Changing a minibinder against a Flavobacteriales lipocalin-like protein

The target is a lipocalin-like domain-containing protein from Flavobacteriales.

Target sequence: MRNNFILILLSTLLLSCGNDDSSNPNNTVNLVGQWKITQRTIDGNENPLGECEPFSTYTYIENGTYSELHYTADANTECLDNPSIEFNGTWQKNSETSYSFTNSNDETSEFLIEFNSNNSFTKTFSTLSNPNDPIIQTITEKFIRIE

Starting binder sequence: MSIRKMSGNSEFFLEIMQKLIKRMGVPDEIQEEILEALKSMPFTPPQAGFLIQQYAEEIKELLKEKK

Structure prediction before any mutation:
């Protein structure tokens, strides 16, 4: 019954022995800075960004504040010159992959954030998808650093 | 594993959506229709940025149908 467990353990030991770990160390990644979204998936399926969404920015400041500037199209499918919506709030790193964001109405959300490099991260969270058939979906969003 | 009943979107989110639809240039009569529909929807978690972008696209498509 536990033979499969023993084989997994042995495989793990072999993988640890002799591997050269060249992954980006966590001490070279930092959420502080400005970012833009490049990709979204919903339950693993690509979901197109809004036409003007790539102009939106996500700014995280070392003092623990953040802002989001969201651009949307108008009725004529033109991107607005100014952001349609601005968010402000606070953020906190809880662990290597867990971050908390508190909005101006004191509502706190936890996100899974995994850095691909110092210039790219993926944010993962769950939300309700459809008001007519409200189910929980898993959303991933990929961000790249501006500059 | 059941979705709990929700009383609708939060007042914070509804205030944001009201600003959004005004900034998008939605006519007043359509603004009230959108806001009323949002009030009847299940409450969504505070991932407001994602929801703003999703609803903005839906509102844009609604405006195309009304024109």
């Amino acid at each position: 019954m536990r033979n499969n467990f023993i084989l997994i353990l042995l495989s793990t030991l072999l993988l640890s022995c002799g591997n050269d770990d060249s992954s980006n160390p966590n001490n070279t990644v930092n959420l502080v800075g400005q970012w833009k979204i490049t990709q979204r998936t919903i339950d693993g399926n690509e979901n197109p960004l809004g036409e003007c969404e790539p102009f939106s920015t996500y700014t995280y400041i070392e003092n623990g504040t953040y802002s989001e500037l969201h651009y949307t199209a108008d009725a004529n499918t033109e991107c607005l010159d100014n952001p349609s919506i601005e968010f402000n709030g606070t953020w906190q790193k809880n662990s290597e992959t867990s971050y908390s964001f508190t909005n101006s109405n004191d509502e706190t959300s936890e996100f899974l954030i995994e850095f691909n490099s110092n210039n790219s991260f993926t944010k993962t969270f769950s939300t309700l998808s459809n008001p007519n058939d409200p189910i929980i979906q898993t959303i991933t969003e990929k961000f790249i650093r501006i500059e | 594993m059941s979705i709990r009943k929700m009383s609708g979107n939060s007042e914070f989110f509804l205030e944001i959506m009201q600003k959004l639809i005004k900034r998008m240039g939605v006519p007043d009569e359509i603004q009230e229709e959108i806001l009323e529909a949002l009030k009847s929807m299940p409450f969504t978690p505070p991932q407001a940025g994602f929801l703003i972008q999703q609803y903005a696209e839906e509102i844009k498509e609604l405006l195309k149908e009304k024109k």

All structures and binding outcomes here are computed predictions, and none comes from an assay.

Does the S7K, I52V mutant weaken or strengthen the binder's association with the target? Prediction: it strengthens it. Position 7, in helix 1, makes no lasting contact as serine or lysine. In helix 3, the smaller valine keeps isoleucine's hydrophobic contact with target F87. The binder settles differently and its F50 reaches target I42, which may explain the gain, though neither change can take sole credit. This mutant becomes the parent sequence.

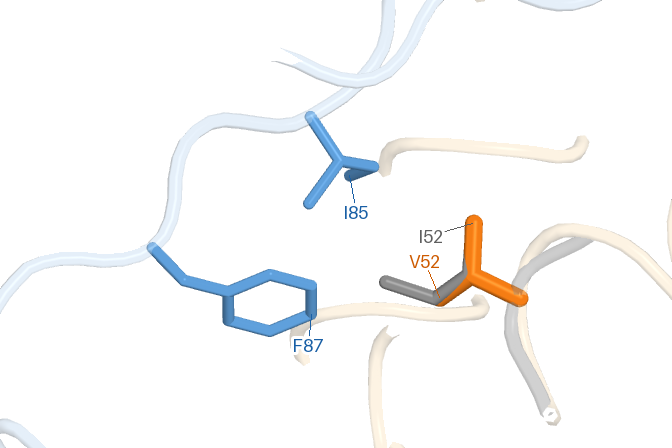
I52V beside target I85 and F87, with the old side chain gray, the new one orange and target residues blue. Dashes in these pictures mark polar contacts in a single prediction; some don't hold up in repeat predictions, and the text doesn't count them.

Would the Q47N, Q53P mutant bind better or worse than the parent sequence? Prediction: far worse. The binder's Q53, in helix 3, hydrogen-bonds to target S56, H70 and the backbone of Y71. Proline loses these bonds, keeps only a contact with target E53, and may distort the helix. The binder moves, and its loop residue 47 trades target F125 and T127 for F111. Both changes are dropped.

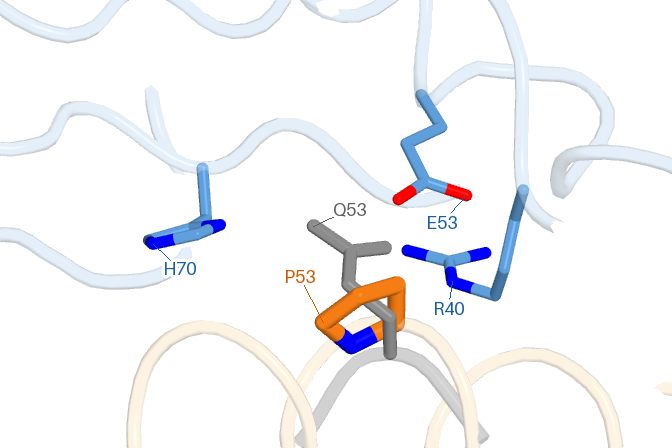
Q53P with target R40, E53 and H70, the old binder superimposed on the new pose.

Is binding impaired by F12Y and G49I? Prediction: yes, severely, and the binder can no longer be placed reliably. In the parent sequence, F12 of helix 1 rests against target N103 and N105, while G49 of helix 3 grazes target E68, H70 and F87. Tyrosine adds only a hydroxyl, whereas isoleucine adds a branched side chain where there was none, so crowding at 49 is the likelier cause. Neither change is kept.

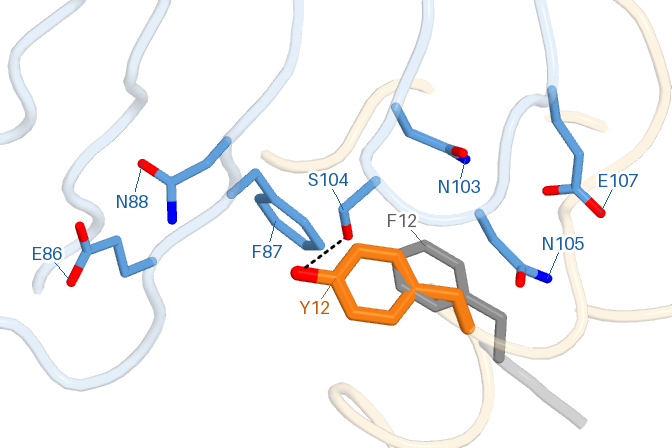
F12Y among target F87, N103, S104, N105 and E107.

Does the I30L, A37E, Q47N mutant weaken or strengthen the association? Prediction: it does neither. Binder positions 30, in a loop, and 37, in helix 2, have no lasting target contact before or after. The shorter N47 keeps target F125 but lets go of T127, and small gains and losses elsewhere seem to cancel. This tolerance points to Q53P as the main trouble in the earlier pairing. The parent sequence stands.

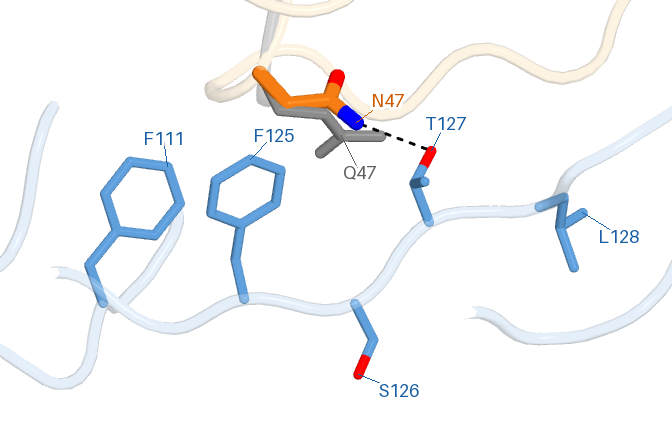
Q47N near target F111, F125 and T127.

Would the G8K, F12Y, R23K mutant bind better or worse than the parent sequence? Prediction: better. All three changes lie in helix 1. Y12 stays against target N105 and exchanges the N103 contact for a hydrogen bond to S104, plausibly a good use of a hydroxyl beside a polar loop. The binder's N9 also gains a hydrogen bond to target E107. K8 only brushes target N105, as glycine did, while K23 keeps target S84 but loses arginine's bond to the P83 backbone. All three are carried forward.

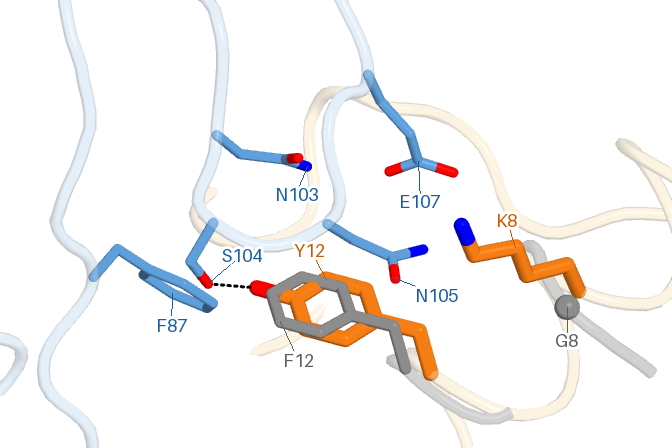
F12Y and G8K with target N103, S104, N105 and E107.

Is binding impaired by M41I, Q47N and Q53P? Prediction: yes, it is impaired. Loop residue 41 meets target P131 as either methionine or isoleucine. The binder's N47 loses target F125 and only skims F111. Proline at 53 again removes the hydrogen bonds to target S56, H70 and Y71, probably the main cost, and new contacts from binder F43 and V52 do not make up for it. The mutant is set aside.

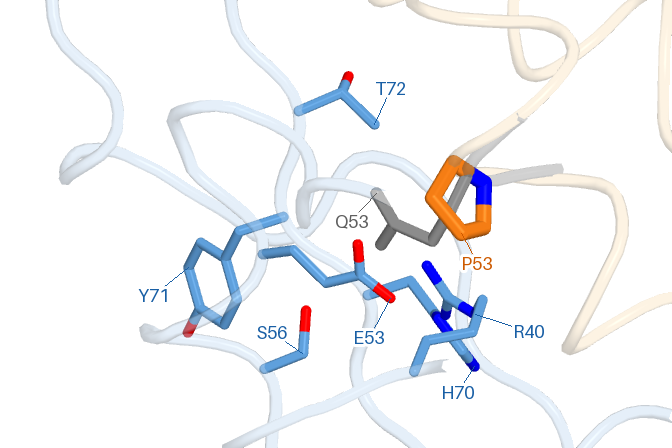
Q53P with target E53, S56, H70 and Y71.

Does the Q47S, E57D mutant weaken or strengthen the association? Prediction: it strengthens it. Serine gives up target F111 but keeps F125 and forms a hydrogen bond to E141, while the neighboring binder P46 takes over F111. In helix 3, the shorter D57 loses glutamate's contact with target G50 and its bond to the E51 backbone. Serine therefore looks the likelier source of the gain, although it is not tested alone. This is the new parent sequence.

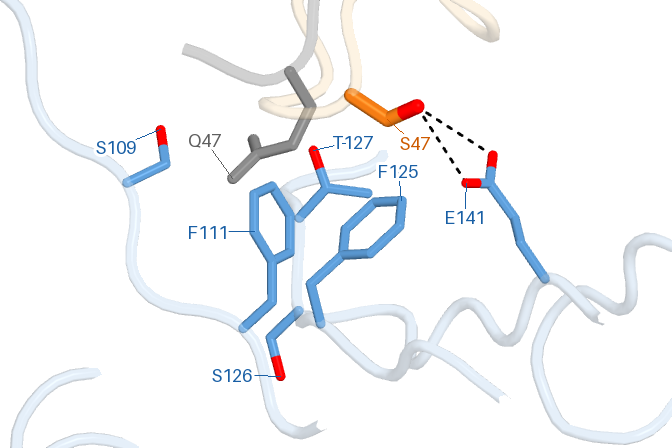
Q47S with target F111, F125 and E141.

Would the M24R, F50W, L63E mutant bind better or worse than the parent sequence? Prediction: far worse, with no dependable placement on the target. M24 in helix 1 lies against target T72 and A73, with a backbone hydrogen bond to A75, which L63 in helix 3 also touches. F50 sits against target R40 and I139. Putting charges at two nonpolar contacts or a larger ring at the third could each do harm. None is kept.

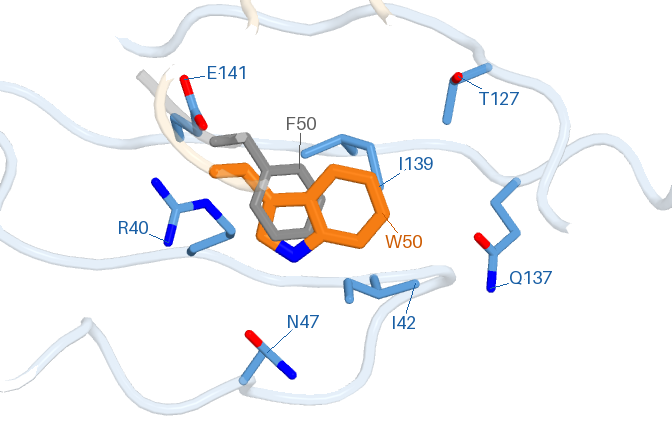
F50W among target R40, I42, I139 and E141.

Is binding impaired by M41I and G49I? Prediction: yes, greatly, and no convincing complex emerges. The binder's M41 has no persistent contact in this parent sequence, but its G49 lies just short of target R40, E53, Y58, E68 and H70. Isoleucine probably cannot fit among those side chains. The parent sequence is retained.

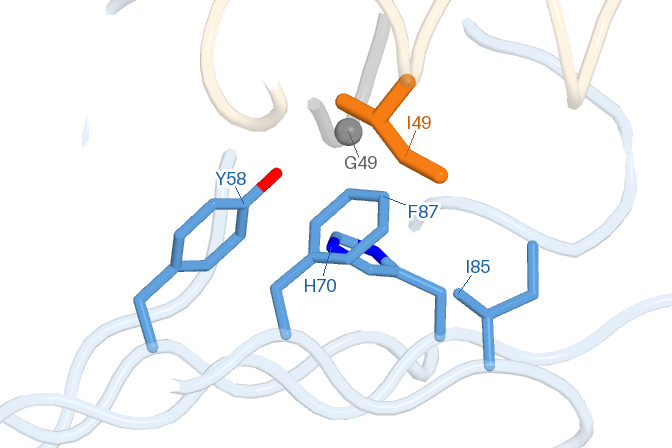
G49I facing target Y58, H70, I85 and F87.

Does the T44I, G49I mutant weaken or strengthen the association? Prediction: it weakens it sharply, leaving the binder's position uncertain. Loop residue T44 only grazes target T127, so it has little contact to lose. The recurrence of this result with different partner changes points to bulk at binder position 49. Both changes are discarded.

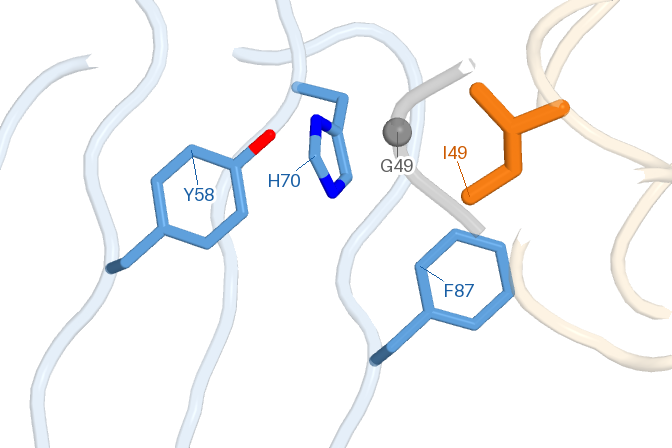
G49I with target Y58, H70 and F87, the mutant superimposed on the earlier design's pose.

Would the T44I, G49I, K66Y mutant bind better or worse than the parent sequence? Prediction: far worse, again without a reliable placement. K66, at the end of helix 3, makes no lasting target contact. A tyrosine there does not rescue the previous pair, as expected if the obstacle is crowding at 49. The parent sequence stays.

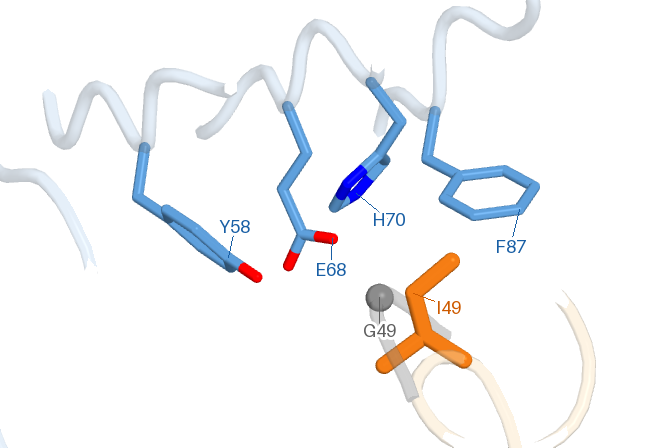
G49I beside target Y58, E68, H70 and F87.

Is binding impaired by K5I and Q53M? Prediction: yes, severely, with no trustworthy binding arrangement. The binder's Q53 touches target E53 and hydrogen-bonds to the Y71 backbone. Methionine is similar in size and suits a helix but lacks the amide, which suggests that polarity matters here. However, K5I also removes a positive charge in helix 1 near target D106 and E107, so the blame may be shared. Neither is adopted.

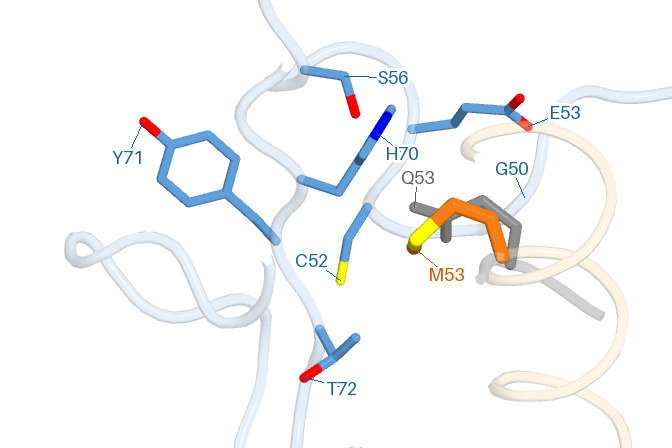
Q53M among target E53, S56, H70 and Y71.

Does the S40K, M41I, T44I mutant weaken or strengthen the association? Prediction: it weakens it greatly. These residues, in helix 2 and the following loop, start with little target contact. K40 now brushes target P131, I41 meets S129, and I44 drifts from T127. The binder repositions, and its N9 loses hydrogen bonds to target N105 and E107. Binder S10 and Y12 form new ones, however, so the contacts do not fully explain so large a drop. The mutant is not kept.

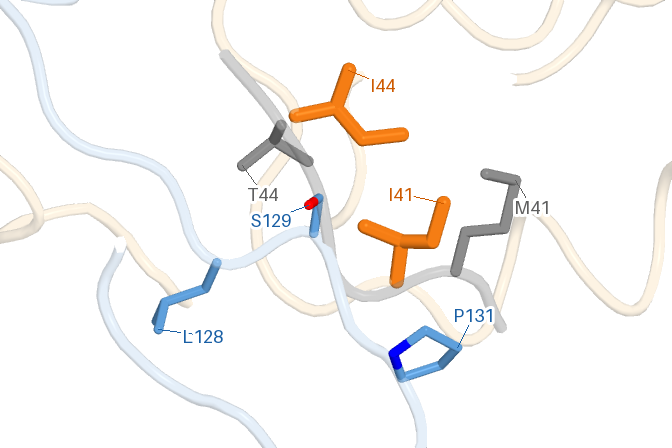
M41I and T44I with target L128, S129 and P131, the old binder superimposed on the new pose.

Would the P46L, F50H mutant bind better or worse than the parent sequence? Prediction: neither, about the same. Loop residue 46 leaves target F111 and F125 for R40, I42 and I139, while H50 keeps target R40 but loses I139. Leucine may be covering hydrophobic surface that the more polar histidine gives up. The binder also moves, and its P42 parts from target N130 and P131. The parent sequence remains.

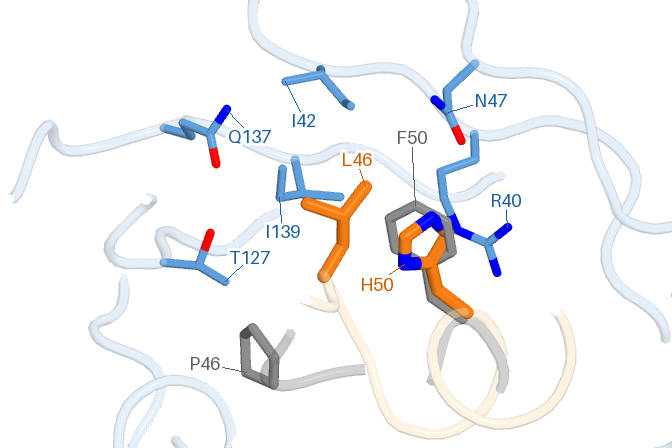
P46L and F50H with target R40, I42 and I139, the old binder superimposed on the new pose.

Is binding impaired by N9T, F43A and G49P? Prediction: yes, heavily. T9 in helix 1 loses asparagine's hydrogen bonds to target N105 and E107, and loop residue A43 loses phenylalanine's contact with target T127. P49 presses against target E53 and H70, where glycine left room. The binder sits differently, and its M24 loses the backbone bond to target A75. Any of the three changes could contribute, and all are dropped.

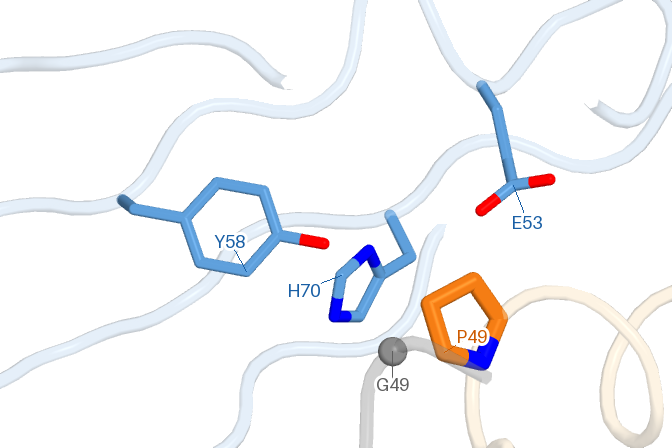
G49P against target E53, Y58 and H70.

Does the K5R, Y12F mutant weaken or strengthen the association? Prediction: it weakens it. R5 skims target T108 instead of the acidic D106 and E107. Without its hydroxyl, the ring at 12 leaves target N105 for F87, and binder N9 loses its bond to N105. Tyrosine may help hold helix 1 by this polar loop, though K5R clouds the comparison. Neither change is carried forward.

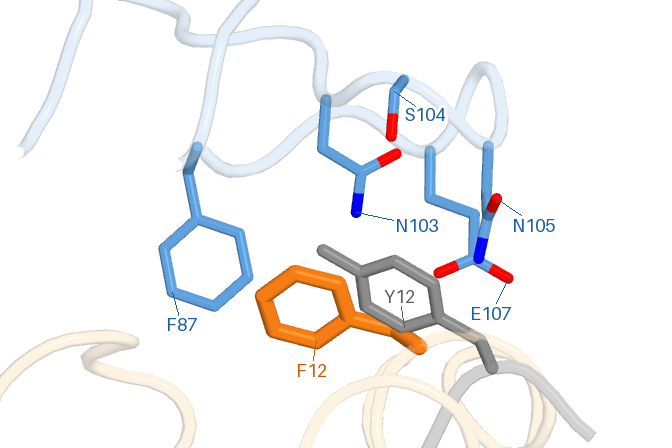
Y12F with target F87, N103, S104 and N105.

Would the I16F, G49A, F50L mutant bind better or worse than the parent sequence? Prediction: far worse, with no credible placement. I16 in helix 1 fits against target I85 and F87, where phenylalanine may be too large. Leucine removes the ring that meets target R40 and I139, and even alanine may crowd position 49. The effects cannot be separated, and the parent sequence is kept.

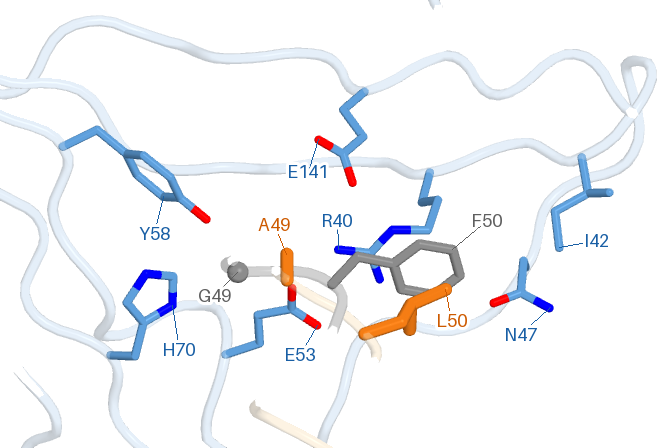
F50L and G49A among target R40, I42, E53, Y58 and H70.

The best design overall carries S7K, G8K, F12Y, R23K, Q47S, I52V and E57D. It is predicted to bind far better than the starting binder, with a confidently modelled interface.

Final binder sequence: MSIRKMKKNSEYFLEIMQKLIKKMGVPDEIQEEILEALKSMPFTPPSAGFLVQQYADEIKELLKEKK

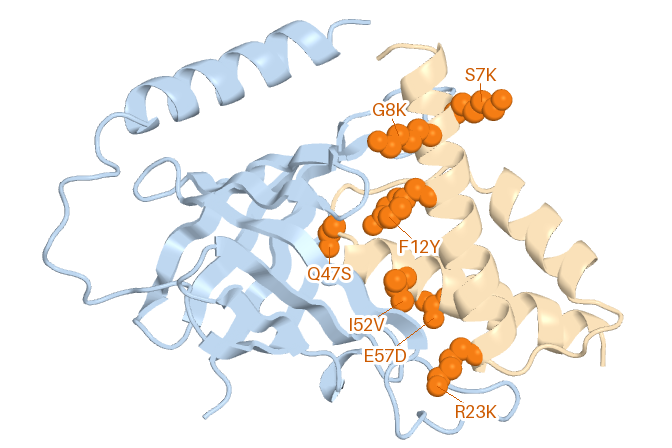
The final complex, with the target pale blue, the binder pale orange and side chains that differ from the start as orange spheres.

The predictions favor compact hydrophobic side chains at binder positions 16, 48 and 52, against the target's strand residues I85 and F87. They also favor F50 against target R40 and I139, P46 against F111 and F125, and nonpolar M24 and L63 along the loop from T72 to A75, although the L46 and H50 pair is tolerated.

Around these contacts, the favored groups are polar: Q53 for the target's Y71 backbone, S47 for its E141, N9 and Y12 beside its N105, and K60 for a salt bridge with its E51. The predictions argue most consistently against replacing the binder's G49 or putting proline or methionine in place of its Q53, though each of these is tested only alongside other changes.